A surface that mixes hydrophobic side chains, exposed backbone and charged groups poses an awkward problem: a binder must cover the greasy parts without burying polar atoms that have no partner. The site considered here, on a CN hydrolase domain-containing protein from Massilia, was such a surface, built from loops and strands. The binder was a 122-residue nanobody. Nothing was measured experimentally; all structures and binding effects were computational predictions.

Target sequence: MLNIDVNANHFHAALAEHWKTDSLPDFIGIIAGDGTMLAMEEKEDYVDRRPRYDIRPAGVTSIDSFPGDPEHYFTEVTPYIHRAPISGTDAYAICGEGVMGNEGFVAVVNPRGLVWAACFSVSNPFYEVRVVDYCVEARSTHEIIWRFPVERPWEIGFTYLDF

Starting nanobody: DVQLVESGGGLVQAGGSLRLSCAASGFTVDDYYMYWGRQAPGKGREWVSGISRKFGYTAYASSVKGRFTISRDNAKNTLYLQMNNLKPEDTALYYCARIVPLKEGGDVDLYWGQGTQVTVSS

The two are predicted to dock like this:
């Protein structure tokens, strides 16, 4: 899996540059600040007209393993207004939307840069974020909470809200 | 002030069609991700369809795909939901919503309207 350091101060140069303008690799899974990435397989099934998710690691790769100009594989995201502090660190969580109407992202950031981002094409946008028990909880427009342990964001949990 | 006003709901027989409108004020509809949601009696909120900002890429819940079409008219600053081949299961209060992006700021997570009722009889 990836090596997550909440206190990171060294970042992949292209990733750091694009993050300044709200851009991430066009990638489904976890993107670490050092440019390593964990591809995630997205499986969803519908139960009572709501998605149910089975999101699993599919393999480790890197930004540097894609051929050609890095500019061709970055895409803009739109961060949401709230930042959720992560207790015991100088990091905070954010969330938002991708380009497509079914895309969302979650990220952990510290004052020096992007610690990690998680991007999905089955989530819809995330519009609410908080941190509970060292997990990032992001609420999608599906009214489903995705839970990402701060140091193991690929161990994703789900709460299916019914209101 | 941001305001969303839904209209076009009503009573319709199964197999019928309705077109919902969401008149927006205080912002430009194509600058934001917008979506239609619905809430049936005794149920939670269900996302129905969304449209991305700028390029207008659309997405649909599996239960409405092929029957419903989201669109927008930037000149009228209005979001639409065309609903065809309606089923009793589509009975709900329909509302439009707008996400609040980071650079806008503010105190709320979403803006949404009061909704418009759609009732589909057998």
């Amino acid at each position: 899996m990836l090596n997550i350091d909440v206190n990171a101060n060294h970042f992949h140069a292209a990733l750091a540059e694009h993050w300044k303008t709200d851009s991430l690799p066009d990638f489904i899974g976890i993107i670490a600040g050092d440019g390593t990435m964990l591809a995630m397989e997205e499986k969803e099934d519908y139960v009572d007209r709501r998605p149910r998710y089975d999101i699993r690691p599919a393999g480790v790769t890197s930004i540097d393993s894609f051929p050609g100009d890095p500019e061709h594989y970055f895409t803009e995201v739109t961060p949401y207004i709230h930042r959720a502090p992560i207790s015991g660190t100088d990091a905070y969580a954010i969330c938002g939307e991708g380009v497509m109407g079914n895309e969302g992202f979650v990220a952990v950031v510290n004052p020096r840069g992007l610690v990690w981002a998680a991007c999905f094409s089955v989530s819809n946008p995330f519009y609410e974020v908080r941190v509970v028990d060292y997990c990032v909880e992001a609420r999608s427009t599906h009214e489903i909470i995705w839970r990402f342990p701060v140091e193991r964001p690929w161990e994703i949990g789900f709460t299916y809200l019914d209101f | 002030d941001v305001q969303l006003v839904e209209s076009g709901g009503g009573l319709v027989q199964a197999g019928g069609s309705l077109r919902l409108s969401c008149a927006a004020s205080g912002f430009t509809v194509d600058d934001y991700y917008m979506y239609w949601g619905r809430q049936a009696p005794g149920k939670g909120r269900e996302w129905v369809s969304g449209i991305s900002r700028k390029f207008g890429y659309t997405a649909y819940a599996s239960s409405v795909k092929g029957r419903f079409t989201i669109s927008r008219d930037n000149a009228k600053n209005t979001l639409y939901l065309q609903m065809n081949n309606l089923k009793p299961e589509d009975t709900a209060l329909y509302y439009c919503a707008r996400i609040v992006p980071l650079k806008e700021g503010g105190d709320v997570d979403l803006y949404w309207g009061q909704g418009t009722q759609v009732t589909v009889s057998s």

Residues are numbered sequentially along each chain, not by an antibody scheme. In the starting model, all three of the nanobody's binding loops (CDR1, CDR2 and CDR3) met the target, as did part of its framework. Each round mutated the reference, meaning the best design so far, and was compared with it.

## Round 1: Y33W/L110D

Introducing Y33W/L110D into the binder sharply lowered its predicted affinity. In the reference, Y33 of CDR1 lay against target E97, G101 and P125 and hydrogen-bonded to the G101 backbone, while L110 of CDR3 rested on target Y127. The variant could not be placed reliably. Either the larger ring or the new charge beside an aromatic surface could have been responsible.

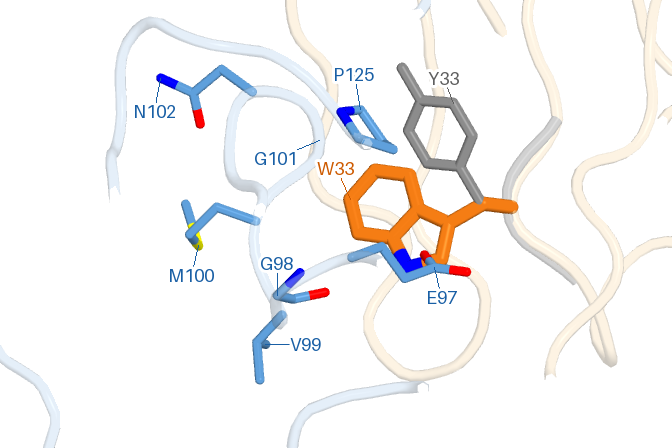
Y33W laid onto the reference pose near target E97, G101 and P125, with the old side chain gray, the new one orange and target residues blue. Dashes in these pictures mark polar contacts in a single prediction; the discussion ignores those that don't recur across predictions.

## Round 2: P101G

P101G probably made binding far looser than in the reference. This CDR3 proline had only grazed the target loop from T78 to I81, yet the glycine variant had no dependable bound pose. Such light contacts did not explain the loss. Proline restricts the backbone, and in this sequence it may have helped hold CDR3 in shape.

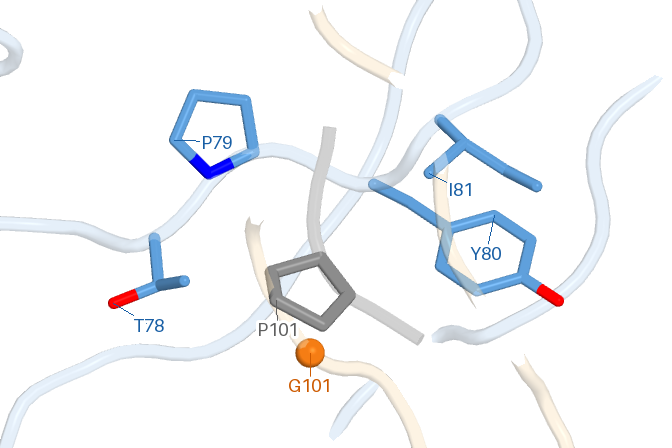
P101G overlaid on the reference pose, beside target T78, P79, Y80 and I81.

## Round 3: D109G

Modeling suggested that, upon D109G, the binder gained affinity, and this variant became the reference. D109 in CDR3 had hydrogen-bonded to target H82 and leaned on Y127, but it also sat near the negative charge of target E128. Glycine merely brushed Y127.

Elsewhere, binder R53 lost its salt bridge to target E76, binder V100 its packing on target I81, and binder L102 its backbone hydrogen bond to target P79. Relief of charge repulsion, or greater backbone freedom, may have outweighed these losses.

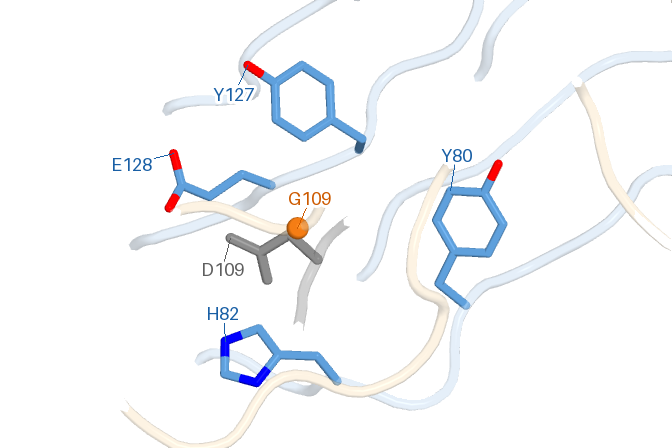
D109G with target Y80, H82, Y127 and E128.

## Round 4: S52Y/L102I

With S52Y/L102I, the nanobody was predicted to bind much more loosely. S52 of CDR2 had lightly touched target V99 and G101, and L102 of CDR3 had just reached target I81. No convincing complex emerged for the variant. Tyrosine may have crowded the target loop, although branching close to the backbone at position 102 could also have disturbed CDR3.

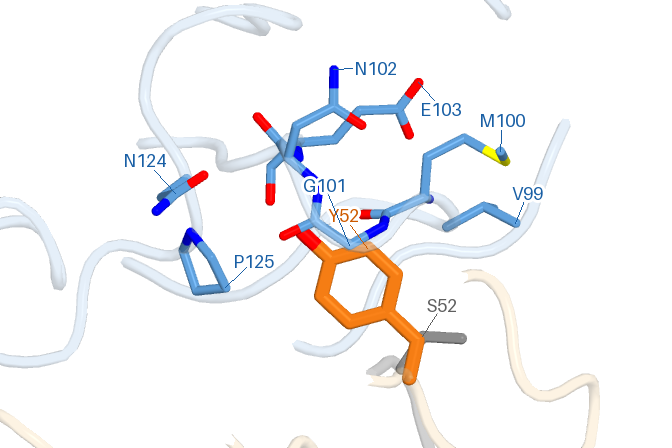
S52Y superimposed on the reference pose, near target V99, M100, G101 and N102.

## Round 5: S52L

Introducing S52L alone greatly reduced the computed affinity. The serine's light contact with target V99 and G101 gave way to an uncertain pose. Leucine might seem a natural partner for a valine, but both rounds at this position were consistent with a narrow space better suited to a small, polar side chain.

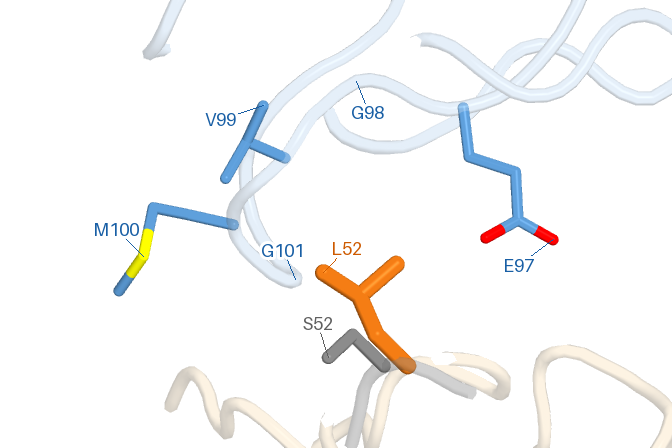
S52L beside the target stretch from E97 to G101.

## Round 6: Y35N/A59V

The Y35N/A59V variant was probably a far weaker binder than the reference. Y35 of CDR1 had rested on target T141, and A59 of CDR2 on target G101 and N102; afterward, no placement could be trusted. Asparagine removed an aromatic surface and valine added bulk close to the target backbone, but their effects could not be separated.

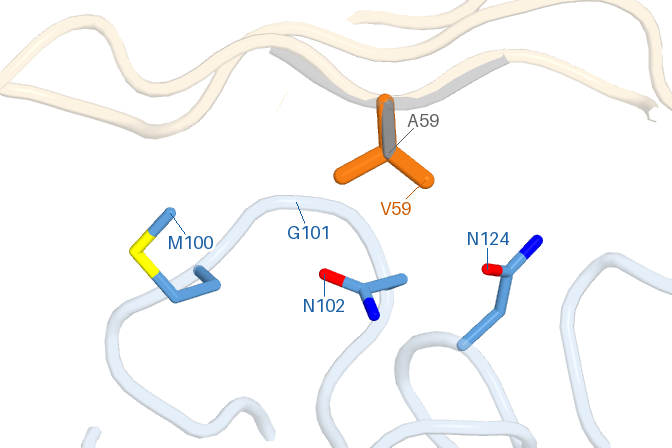
A59V laid onto the reference pose, with target M100, G101, N102 and N124.

## Round 7: G109I

Modeling indicated that the binder lost affinity upon G109I. Glycine had skimmed target Y127, whereas isoleucine found no lasting contact despite its size. Since glycine had now outranked both a charged and a hydrophobic residue here, its smallness or flexibility seemed to matter, beyond any removal of charge.

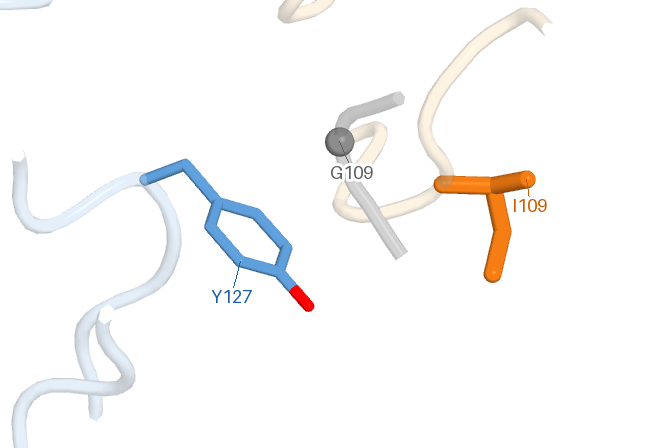
G109I near target Y127.

## Round 8: Y35H

As for Y35H, the prediction was looser binding. Histidine lay against target T141 just as tyrosine had, so the contact alone did not explain the difference. A smaller, more polar ring may have covered the threonine less effectively.

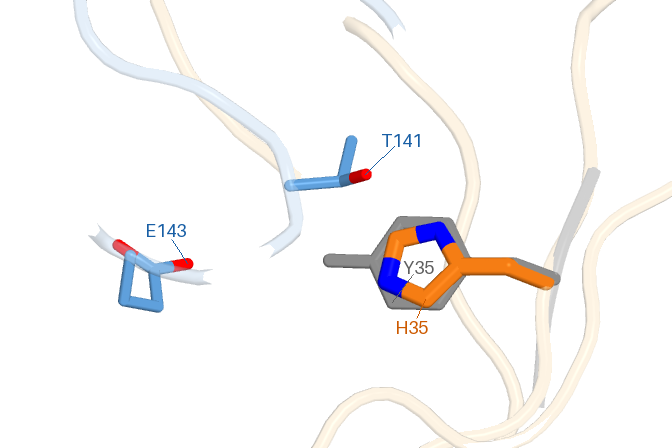
Y35H with target T141 and E143.

## Round 9: V100N

Introducing V100N raised the predicted affinity, and it joined D109G in the reference. Neither valine nor asparagine at this CDR3 position touched the target consistently, but the neighboring binder residue P101 now settled against target Y80. The benefit was plausibly indirect, with asparagine allowing a loop shape that the branched valine had discouraged.

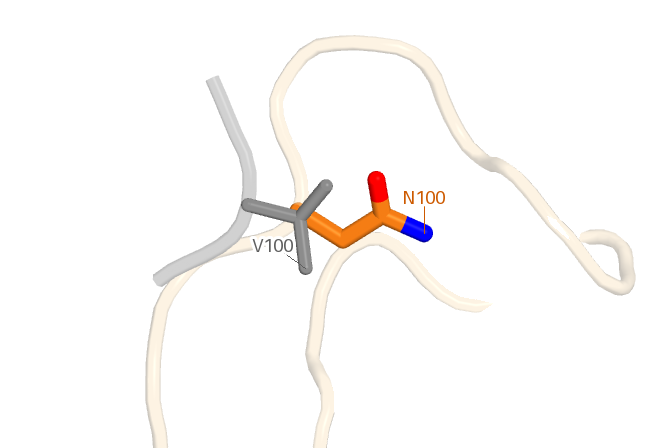
V100N, with no target residue close enough to be drawn.

## Round 10: Y57R

Y57R was probably indistinguishable from the reference in affinity, and it was not carried forward. At this CDR2 position, arginine covered target V99 and M100 as tyrosine had, presumably through the hydrocarbon part of its side chain. Binder R53 lost its hydrogen bond to target T78, and binder S63 its contact with target R49, at no evident net cost.

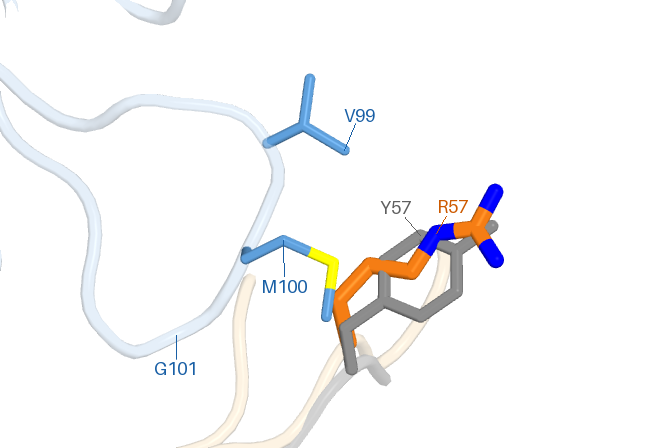
Y57R beside target V99, M100 and G101.

## Round 11: R53H/I99K

Modeling suggested that, upon R53H/I99K, the binder lost much of its affinity. R53 of CDR2 had both touched and hydrogen-bonded to target T78, while I99 of CDR3 had nestled among target Y80, P125 and Y127. The variant gave no reliable pose. Placing a lysine charge among those rings was a plausible cause, though the shorter histidine may also have contributed.

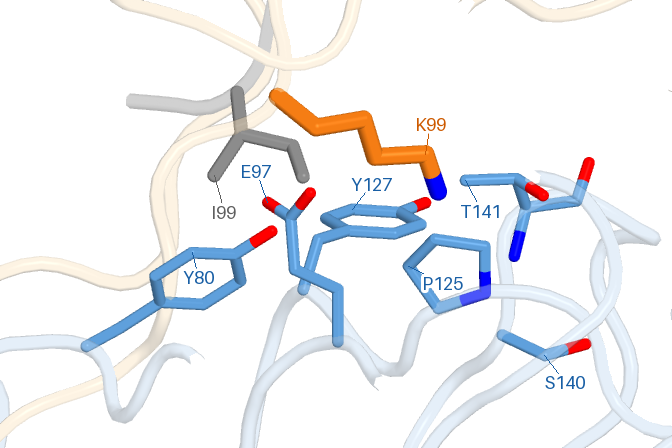
I99K overlaid on the reference pose, among target Y80, P125, Y127 and T141.

## Round 12: V108T

With V108T, the nanobody was expected to bind more tightly, and the mutation was added to the reference. Threonine, like valine, only grazed target E128, but the backbone of the next CDR3 residue, G109, gained a hydrogen bond to that glutamate. Exchanging a methyl for a hydroxyl preserved the side chain's shape and may have suited the charged surroundings better.

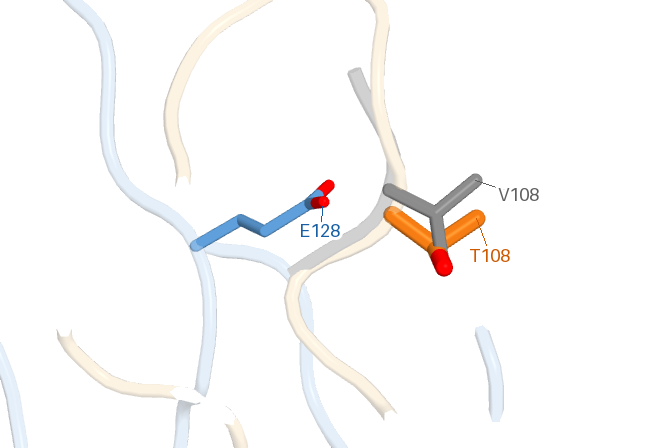
V108T near target E128.

## Round 13: Y33L

Introducing Y33L cut the predicted affinity steeply. Leucine still reached target E97 and P125, but it lost both the packing and the hydrogen bond that tyrosine had made with target G101. The bond from binder G109 to target E128 also disappeared. Partial hydrophobic coverage was apparently no substitute for tyrosine's reach and polar tip.

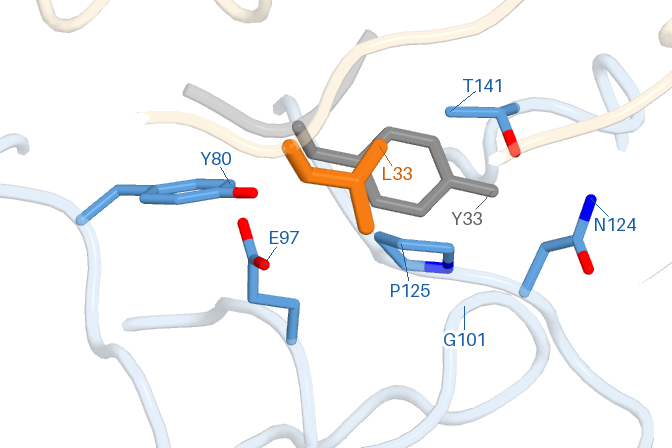
Y33L with target E97, G101, N124 and P125.

## Round 14: Y33F

Y33F probably left binding far weaker than in the reference. Phenylalanine retained the ring that had lain against target E97, G101 and P125, yet the variant could not be positioned with confidence. Because only the hydroxyl had been removed, this comparison pointed to its hydrogen bond with the target G101 backbone as an important anchor.

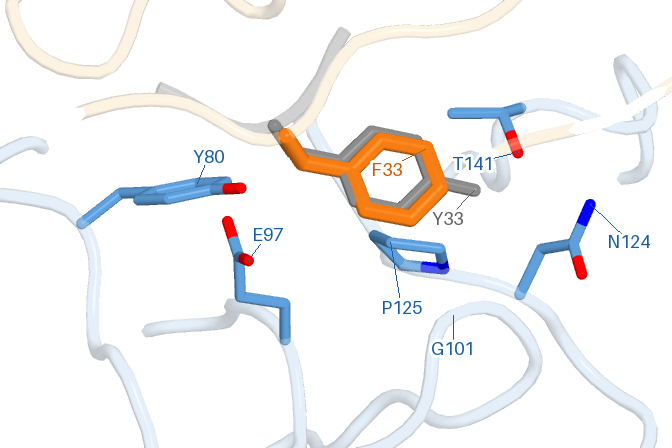
Y33F amid target E97, G101, N124 and P125.

## Round 15: Y33R

In the modeling, Y33R brought a large loss of affinity. Arginine could in principle donate hydrogen bonds and pair with target E97, but no credible arrangement replaced the tyrosine's contacts. Taken together, the variants at position 33 suggested a need for both a ring and a precisely placed hydroxyl.

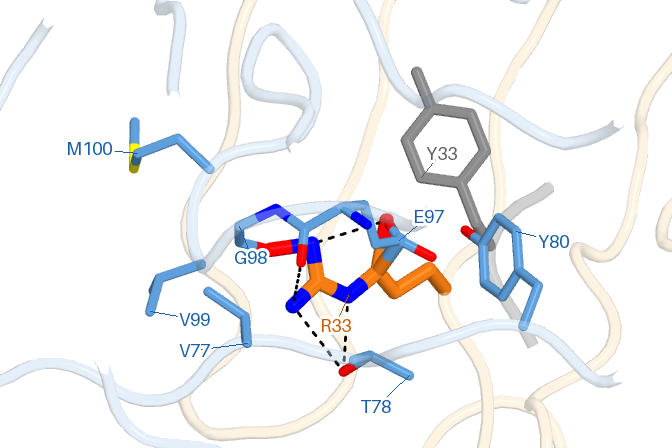
Y33R near target T78, Y80, E97 and V99.

## Round 16: P101G/E104D

For P101G/E104D, the prediction was tighter binding, and both CDR3 mutations entered the reference. Binder P101 had rested on target Y80; glycine instead formed a backbone-to-backbone hydrogen bond with target I81. At position 104, a glancing contact moved from target H82 to I81. Binder I99 gained packing against target P125 and T141, binder L102 shifted from target I81 to Y80, and binder G109 lost its bond to target E128.

P101G alone had fared very badly in round 2. Here it came with E104D, in a loop already carrying D109G, V100N and V108T. Its effect therefore seemed to depend on its neighbors, although neither new mutation could be given sole credit for the gain.

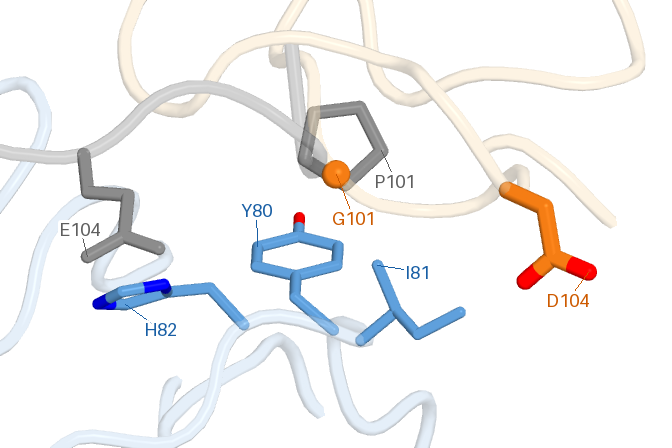
P101G/E104D beside target Y80, I81 and H82.

## Round 17: L110Y

Introducing L110Y strongly lowered the computed affinity. Leucine had sat against target Y127, while the tyrosine variant had no well-defined pose. Aromatic rings can stack favorably, but only with room to align, and the longer, more rigid side chain may not have fitted here.

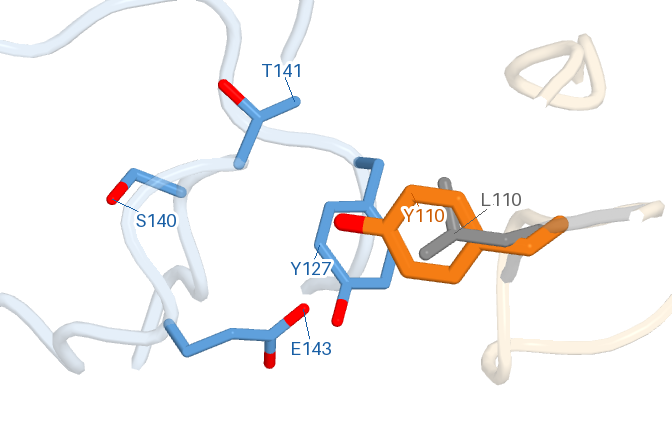
L110Y laid onto the reference pose, with target Y127, S140, T141 and E143.

## Round 18: R53Q

R53Q probably loosened binding relative to the reference. Glutamine preserved the hydrogen bond to target T78 but not arginine's packing against it, and binder S62 lost contact with target Y46. Arginine's length or charge may thus have contributed something beyond the hydrogen bond.

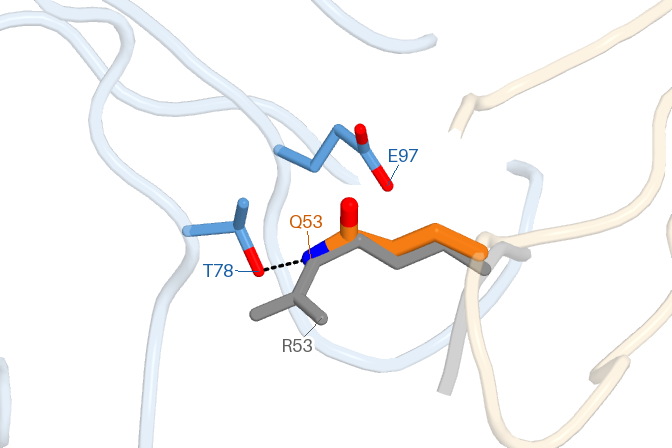
R53Q with target T78 and E97.

## The resulting design

The best design was that of round 16, carrying V100N/P101G/E104D/V108T/D109G, all in CDR3. It was predicted to bind far better than the start, and its interface was modeled with confidence.

Final nanobody: DVQLVESGGGLVQAGGSLRLSCAASGFTVDDYYMYWGRQAPGKGREWVSGISRKFGYTAYASSVKGRFTISRDNAKNTLYLQMNNLKPEDTALYYCARINGLKDGGDTGLYWGQGTQVTVSS

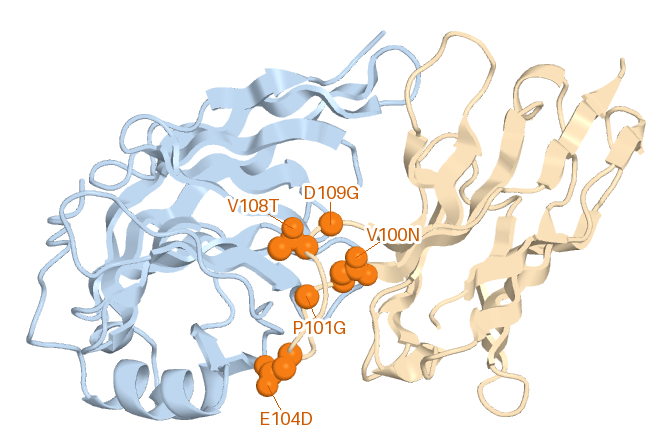
The whole final complex, with the target pale blue, the binder pale orange and the side chains that differ from the start as orange spheres.

## What this target wants

In CDR1, the predictions favored tyrosine at position 33, lying against target E97 and P125 and bonding to the target G101 backbone, and tyrosine at 35 over target T141. In CDR2 they favored a small serine at 52 and arginine at 53 against target T78. Alanine suited 59, though it was changed only in a pair, while 57 accepted tyrosine or arginine over target V99 and M100.

In CDR3, the favored arrangement put hydrophobic I99 among target Y80, P125, Y127 and T141, with binder L102 on target T78 and Y80 and binder L110 on target Y127. Around these stood small or polar binder residues: N100, T108 (against target H82 in the final model), G109, and G101 together with D104.

The framework added contacts that no round tested. Binder W47 covered target N124, T141 and H142, and binder K43, R45 and E46 formed salt bridges with target D48, E143 and R49, respectively.

The predictions argued against replacing binder Y33, adding bulk at 52, 109 or 110, and placing an acid at 109 near target E128. Charges at 99 and 110 were also suspect, but appeared only in paired mutations. Overall, they favored keeping the aromatic and hydrophobic anchors while adjusting the CDR3 residues around them.